# Side-chain edits in a minibinder against an NAD(P)H-dependent oxidoreductase

The target is an NAD(P)H-dependent oxidoreductase from Bacillales.

Target sequence: MKLLAIYGSSRKNGNTEALTKIVLQNLDKNSYNEIFLMDYQIKPIIDQRHTSTGFQRINDDYDNLAKELLNHDAILFATPLYWYGMSGQLKIFIDRFSQSIRSQEYDFKEEMKGKKIYLVIVGGESAPYTALPLVQQFQLICQFLELDFRGYIIGKGVKPLEVLEDEESILQAKQLGKKIKTDLFK

Starting binder sequence: LTEEERKILLKNYKRHLLYFKRIFDAPGGWESMTPEQRKYVRDIFKMQGIDLTDEEIIELIKS

Predicted structure:
Amino acid sequence: MKLLAIYGSSRKNGNTEALTKIVLQNLDKNSYNEIFLMDYQIKPIIDQRHTSTGFQRINDDYDNLAKELLNHDAILFATPLYWYGMSGQLKIFIDRFSQSIRSQEYDFKEEMKGKKIYLVIVGGESAPYTALPLVQQFQLICQFLELDFRGYIIGKGVKPLEVLEDEESILQAKQLGKKIKTDLFK
Amino acid sequence: LTEEERKILLKNYKRHLLYFKRIFDAPGGWESMTPEQRKYVRDIFKMQGIDLTDEEIIELIKS
């Protein structure tokens, strides 16, 4: 089985990426792929569900990323905590699922069903409490798509790489990595 | 898990309990939650890798 790690970070080499690398560090490198949404053009959803033509293709990278999503058995979302939510880039990508649900080219809900979901969130000192609404949002997303929400971690770090100094963050990442490794061999 | 690692993870679970106490408007804590609300919280704990008894949850809130 293969894992797709999707980063919603607004910059490379930050705390969210650093913590996620610890989650992945003991996985077989052939068992996962990594995508940074900031490297792609993803335009916001245009809600066309009530138009006579329905949803039209948007000329951007979303369709190729959706195919990558469908080709993996497990997905790890990694996001900084921005204003008590996921990053804007990740939210834009997830909003495009409204297009995928209505696709004539694939059955998005059926192909997503049963995929394993993991969530990595990094925020400030209060994030272990203040990120819980975001965890609940992912719970509802997973419930709607019939995804298997397997686990999440909430790291603490503001300054560059500060998350690597937080023992609680490192412990959570190592435990999630062990869970993912077990899950991928089932 | 070592005992030290378990204590660190339980600190995070206490934060979850305080959050759900507020969200469910349960001022009496665990015992004032409905069976459905308690199940919701237990499902979160299982996702985090630890399954606590009612007695352990009540004691964790007090600690």

All structures and binding outcomes described here come from computation, and none has been measured.

1. The first candidate changes Arg15 to Tyr and Ile23 to Leu in the binder's first helix. Arg15 rests against target Pro128 and forms a salt bridge with Glu168, but lies near the target's positively charged Lys156; Ile23 makes no lasting contact. The result is a large predicted gain, and this candidate becomes the working design. Tyr15 lies against target Pro128 and Tyr129, Leu23 grazes target Gln136, and binder His16 gains a hydrogen bond to the Pro128 backbone. Relief of charge repulsion may contribute, though neither edit can be credited alone.

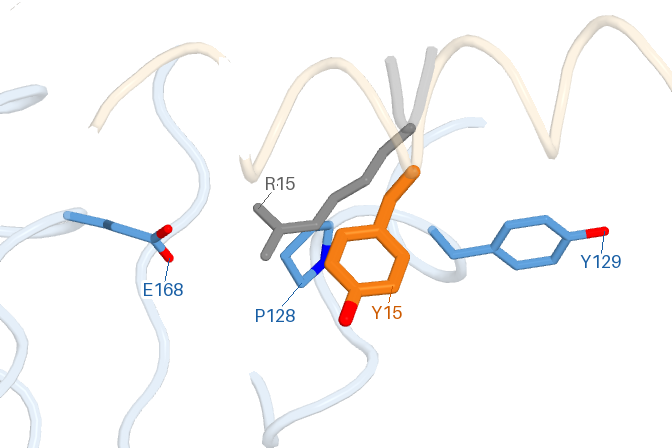
Arg15 to Tyr, with the old side chain in gray, the new one in orange, and target Pro128, Tyr129 and Glu168 in blue. Here and below, any dashes link polar atoms that lie close in one sampled model; the description keeps to bonds found in a majority of the models.

2. His16 to Pro in the first helix is paired with Gln48 to Ile in the second. His16 touches target Leu132 and Tyr152 and hydrogen-bonds to Tyr152 and the Pro128 backbone; Gln48 leans on Tyr152 and hydrogen-bonds to its backbone. Predicted binding is sharply reduced, and both edits are dropped. No reliable bound arrangement emerges. Proline may distort the helix, and neither new side chain can form hydrogen bonds.

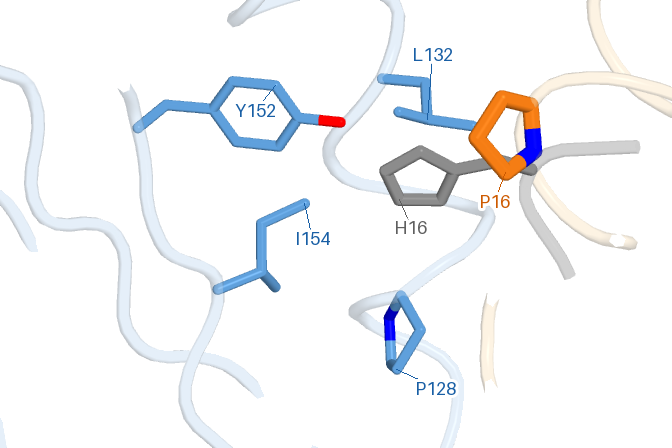
His16 to Pro, with target Pro128, Leu132, Tyr152 and Ile154.

3. Gln48 to Met alone replaces the amide that bonds to the backbone of target Tyr152. The edit is expected to hurt greatly, so Gln48 stays. The binder cannot be placed with confidence. Since methionine has a similar reach, the missing polar tip is the likely cause.

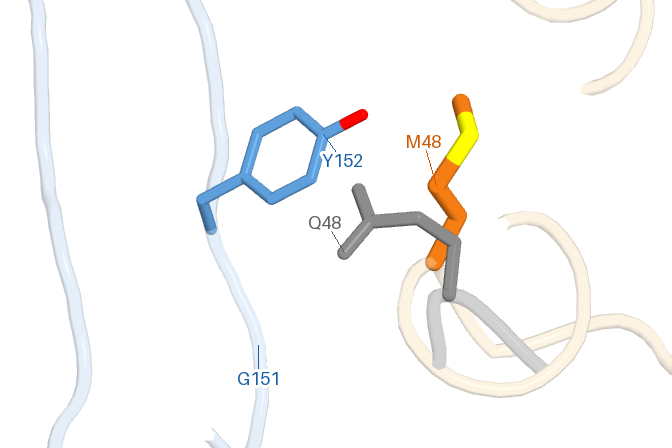
Gln48 to Met, beside target Gly151 and Tyr152.

4. This candidate combines Tyr19 to Phe with Ile44 to Ala. Tyr19, in the first helix, sits against target Tyr129, Leu132, Pro133 and Gln136 and hydrogen-bonds to Gln136; Ile44, in the second, only brushes target Gln139 and Tyr152. The predicted effect is strongly negative, and the working design stands. The new contacts are uncertain, and the loss of either the tyrosine hydroxyl or the isoleucine's bulk could be responsible.

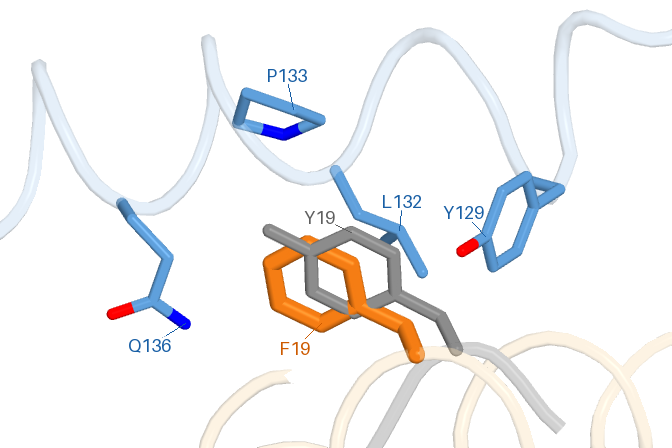
Tyr19 to Phe, with target Tyr129, Leu132, Pro133 and Gln136.

5. Ile44 to Val trims the side chain that lightly meets target Gln139 and Tyr152. This brings a predicted loss and is not kept. Val44 settles against Tyr152, while binder His16 loses its hydrogen bond to the backbone of target Pro128. The smaller residue may subtly change how the helices sit on the target.

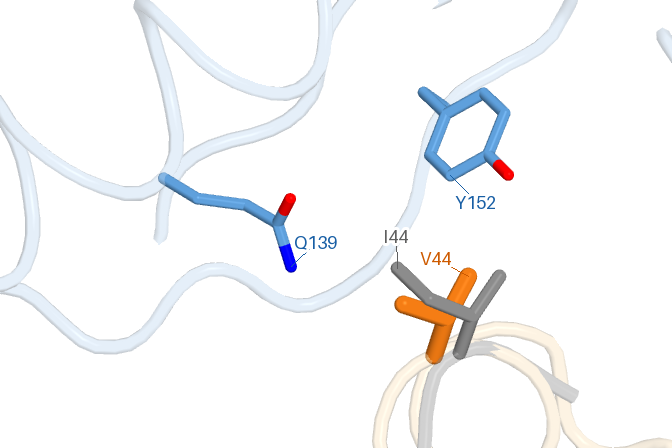
Ile44 to Val, with target Gln139 and Tyr152.

6. Tyr19 to Asp and Gln48 to Leu replace the ring lying along the target helix from Tyr129 to Gln136 and the amide bonded to the backbone of target Tyr152. Together they are predicted to be very damaging, and neither is retained. No dependable complex results, plausibly because aspartate cannot cover the ring's surface and leucine cannot supply the hydrogen bond.

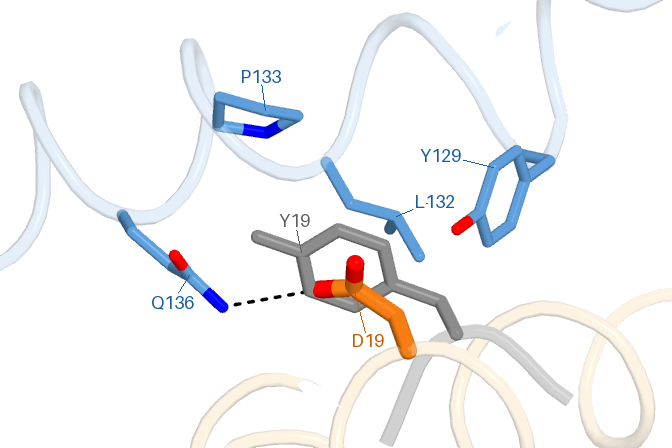
Tyr19 to Asp, with target Tyr129, Leu132, Pro133 and Gln136.

7. His16 to Leu comes with Arg22 to Phe, both in the first helix. His16 links the target's Pro128 backbone and Tyr152 through hydrogen bonds, and Arg22 hydrogen-bonds to target Tyr129. The predicted loss is large, so the pair is set aside. Leu16 touches only target Leu132, and Phe22 skims Tyr129. Some contacts appear, including a salt bridge from binder Lys11 to target Glu168, but binder Glu5 and Leu9 leave target Leu171, and binder Ile8 leaves target Glu167. Without the polar links, the helix probably shifts.

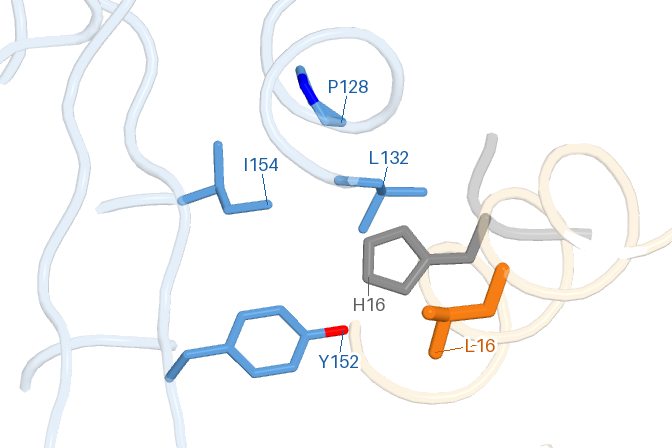
His16 to Leu, with target Pro128, Leu132, Tyr152 and Ile154.

8. The edits here are Arg22 to Leu and Tyr40 to Thr. Arg22 bonds to target Tyr129, while Tyr40, in the second helix, rests on target Gln139 and hydrogen-bonds to it and to Gln136. Predicted binding is greatly reduced, and both original residues remain. The binder's placement is unresolved. Threonine is probably too short to reach the glutamines, though its effect cannot be separated from that of Leu22.

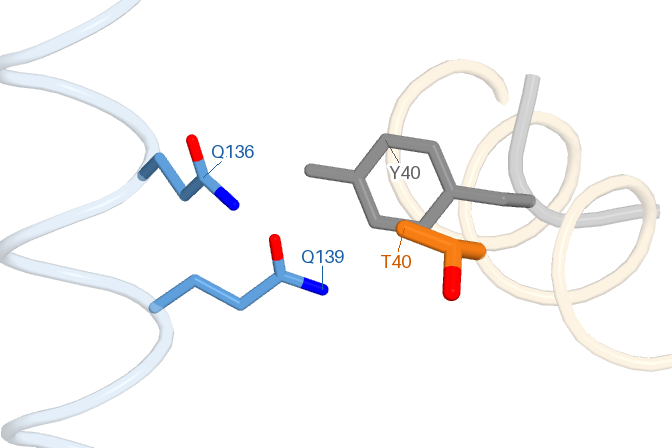
Tyr40 to Thr, with target Gln136 and Gln139.

9. Tyr19 to Glu, on its own, exchanges the ring that covers target Tyr129, Leu132, Pro133 and Gln136. The predicted effect is heavily negative, and Tyr19 is kept. No trustworthy contacts can be assigned, but a flexible, charged side chain seems a poor match for this largely nonpolar patch.

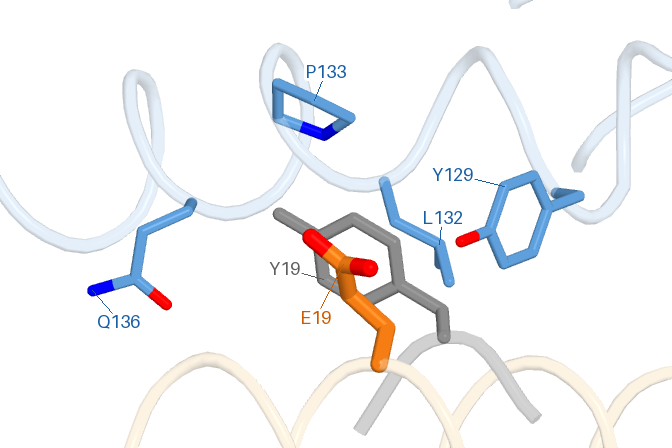
Tyr19 to Glu, with target Tyr129, Leu132, Pro133 and Gln136.

10. Tyr40 to Lys and Gln48 to Met alter the second helix where it hydrogen-bonds to target Gln136 and Gln139 and to the Tyr152 backbone, respectively. The combination is expected to hurt badly and is discarded. It yields no convincing bound structure. Met48 alone already gives a large predicted loss, so this says little about lysine at position 40.

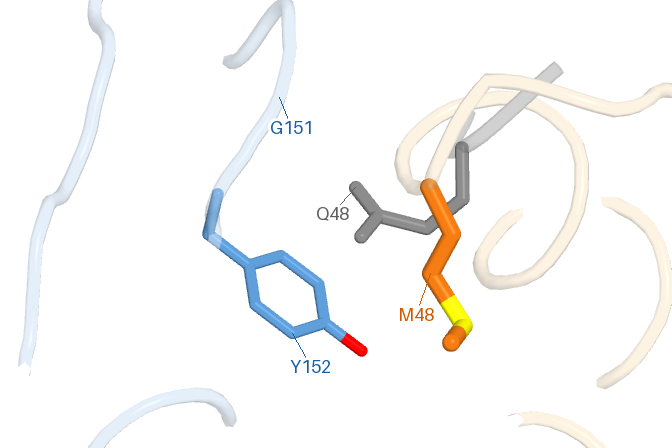
Gln48 to Met, with target Gly151 and Tyr152.

11. Leu9 to Pro changes a first-helix residue that nestles against target Leu171 and Gln172. A steep predicted loss follows, leaving the working design as it is. The binder has no well-defined position on the target. Proline lacks the backbone hydrogen that a helix relies on, so it may disturb the fold as well as remove leucine's packing.

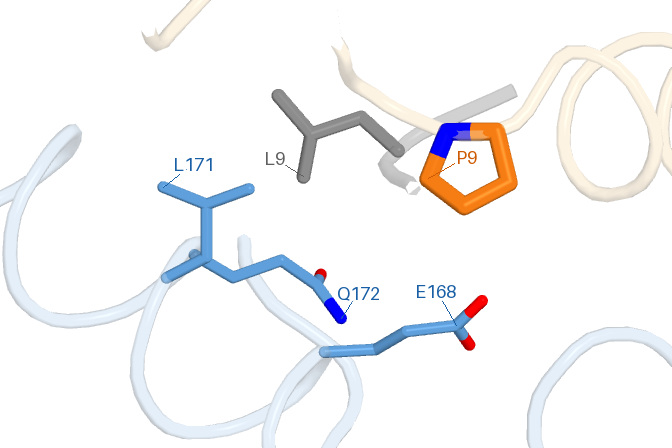
Leu9 to Pro, with target Glu168, Leu171 and Gln172.

12. Tyr15 to Phe removes the hydroxyl from the ring that touches target Pro128 and Tyr129. The edit is predicted to be highly damaging and is not adopted. The bound geometry becomes uncertain. Tyr15 shows no hydrogen bond to the target, so its contacts do not explain the size of the effect.

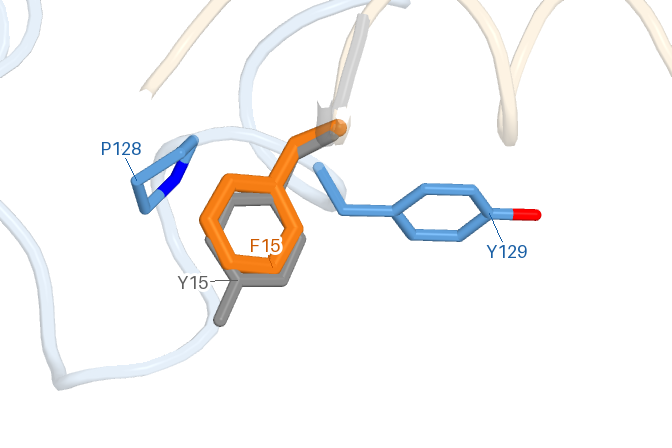
Tyr15 to Phe, with target Pro128 and Tyr129.

13. Tyr15 to Gln swaps the same ring, against target Pro128 and Tyr129, for a neutral amide. Predicted binding is improved, and Gln15 enters the working design. It keeps contact with Pro128, although the packing against Tyr129 goes, as does binder Arg22's hydrogen bond to that residue. The contacts do not account for the gain, but the variants together suggest that this position prefers an uncharged side chain with a polar end.

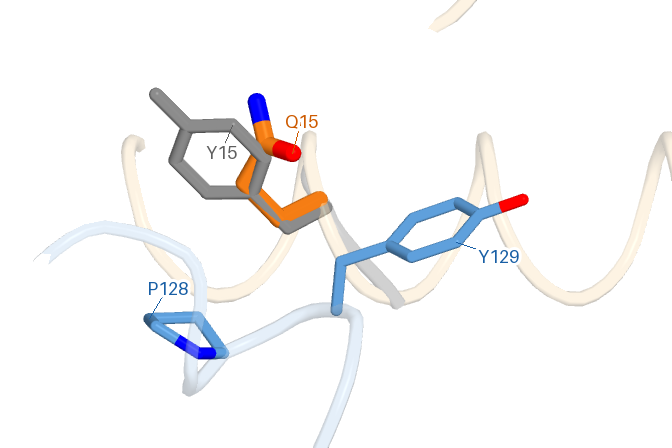
Tyr15 to Gln, with target Pro128 and Tyr129.

14. Leu23 to Ser changes a first-helix residue that just reaches target Gln136. The predicted effect is negative, so Leu23 stays. Ser23 has no stable target contact. Binder Phe20 and Ile44 gain packing against target Leu132 and Tyr152, respectively, but binder His16 stops packing against Tyr152, and binder Met47 loses its backbone hydrogen bond to target Lys179. Leucine may support the interface indirectly by keeping the helices in position.

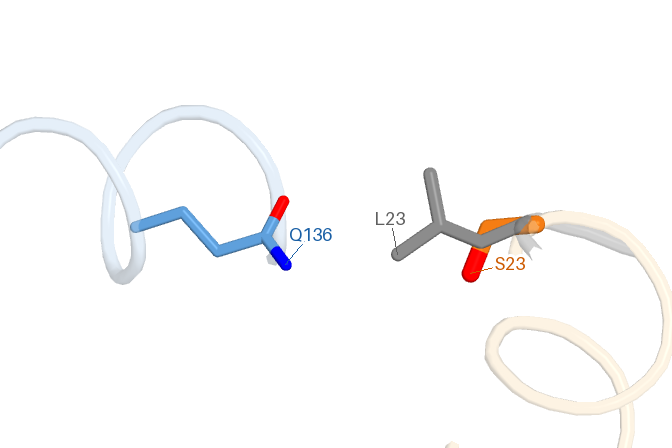
Leu23 to Ser, with target Gln136.

15. Ile8 to Phe is combined with Gln15 to Arg in the first helix. Ile8 fits against target Glu167, Glu168 and Leu171, and Gln15 against target Pro128. Predicted binding is much reduced, and neither edit is carried forward. With no reliable complex, the reasons are tentative: phenylalanine may crowd the target helix, and arginine may restore the repulsion with target Lys156.

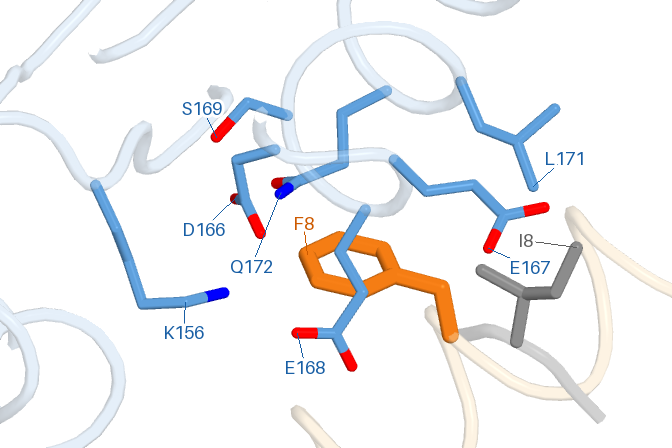
Ile8 to Phe, overlaid on the earlier design's pose, with target residues including Glu167, Glu168 and Leu171.

16. Asn12 to Gln lengthens a first-helix side chain that touches target Pro128. The predicted gain is large, and the edit joins the working design. Gln12 still meets Pro128, now also lies against target Glu168, and hydrogen-bonds to target Gln172 and the Ile154 backbone. Binder Leu18 also gains contact with target Tyr129. The extra methylene probably lets the amide bridge a target strand and helix that asparagine cannot reach.

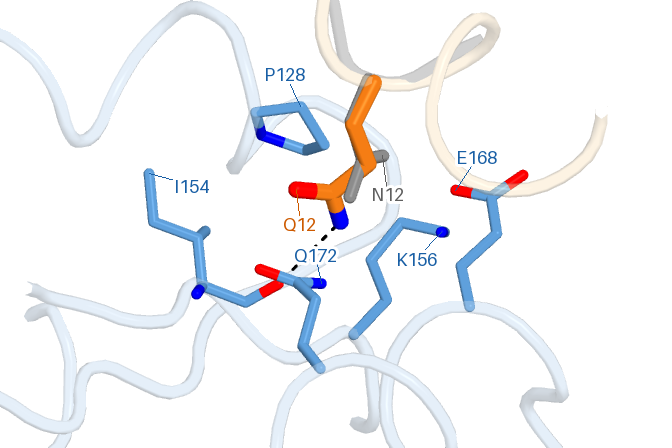
Asn12 to Gln, with target Pro128, Ile154, Lys156, Glu168 and Gln172.

17. Gln48 to Ile, now alone, replaces the residue that lies on target Tyr152 and bonds to its backbone. It is expected to hurt severely, and Gln48 is retained. Ile48 still touches Tyr152 but makes no hydrogen bond. Binder Gln12 loses its bond to the backbone of target Ile154, and binder Gln15 and His16 lose packing against target Tyr129 and Pro128, respectively. As with methionine, a nonpolar side chain seems unable to stand in for the amide.

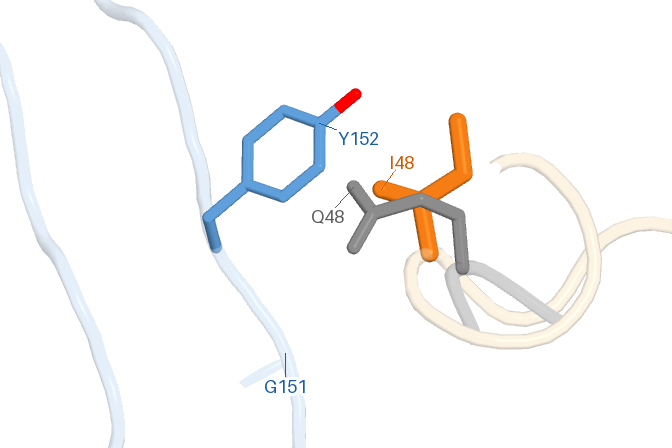
Gln48 to Ile, with target Gly151 and Tyr152.

The best design overall is candidate 16, with a confidently modelled interface and a large predicted gain over the start. Its net edits are Asn12 to Gln, Arg15 to Gln and Ile23 to Leu.

Final binder sequence: LTEEERKILLKQYKQHLLYFKRLFDAPGGWESMTPEQRKYVRDIFKMQGIDLTDEEIIELIKS

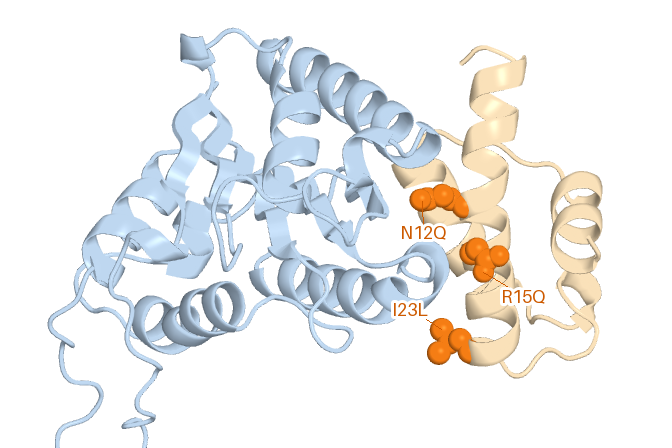
The final complex, with the target in pale blue, the binder in pale orange, and side chains that differ from the start as orange spheres.

Against this target, the predictions favor polar side chains that reach its backbone: binder Gln12 to target Ile154, His16 to target Pro128, and Gln48 to target Tyr152. They also favor tyrosine at binder position 19, covering the target helix from Tyr129 to Gln136, and a neutral polar residue at 15, with glutamine the best of those tried. Binder Tyr40 bonds to target Gln136 and Gln139, though it is never edited alone. Nonpolar packing surrounds these bonds, with binder Ile8 and Leu9 on target Leu171 and binder Met47 along target Phe149 to Tyr152.

The predictions disfavor nonpolar replacements for Gln48, an acidic residue at 19, phenylalanine at 15 and proline within the first helix. Paired edits suggest, less firmly, avoiding arginine at 15 and leucine at 16. Shrinking Leu23 or Ile44 is also expected to hurt, even though both make only light contact with the target.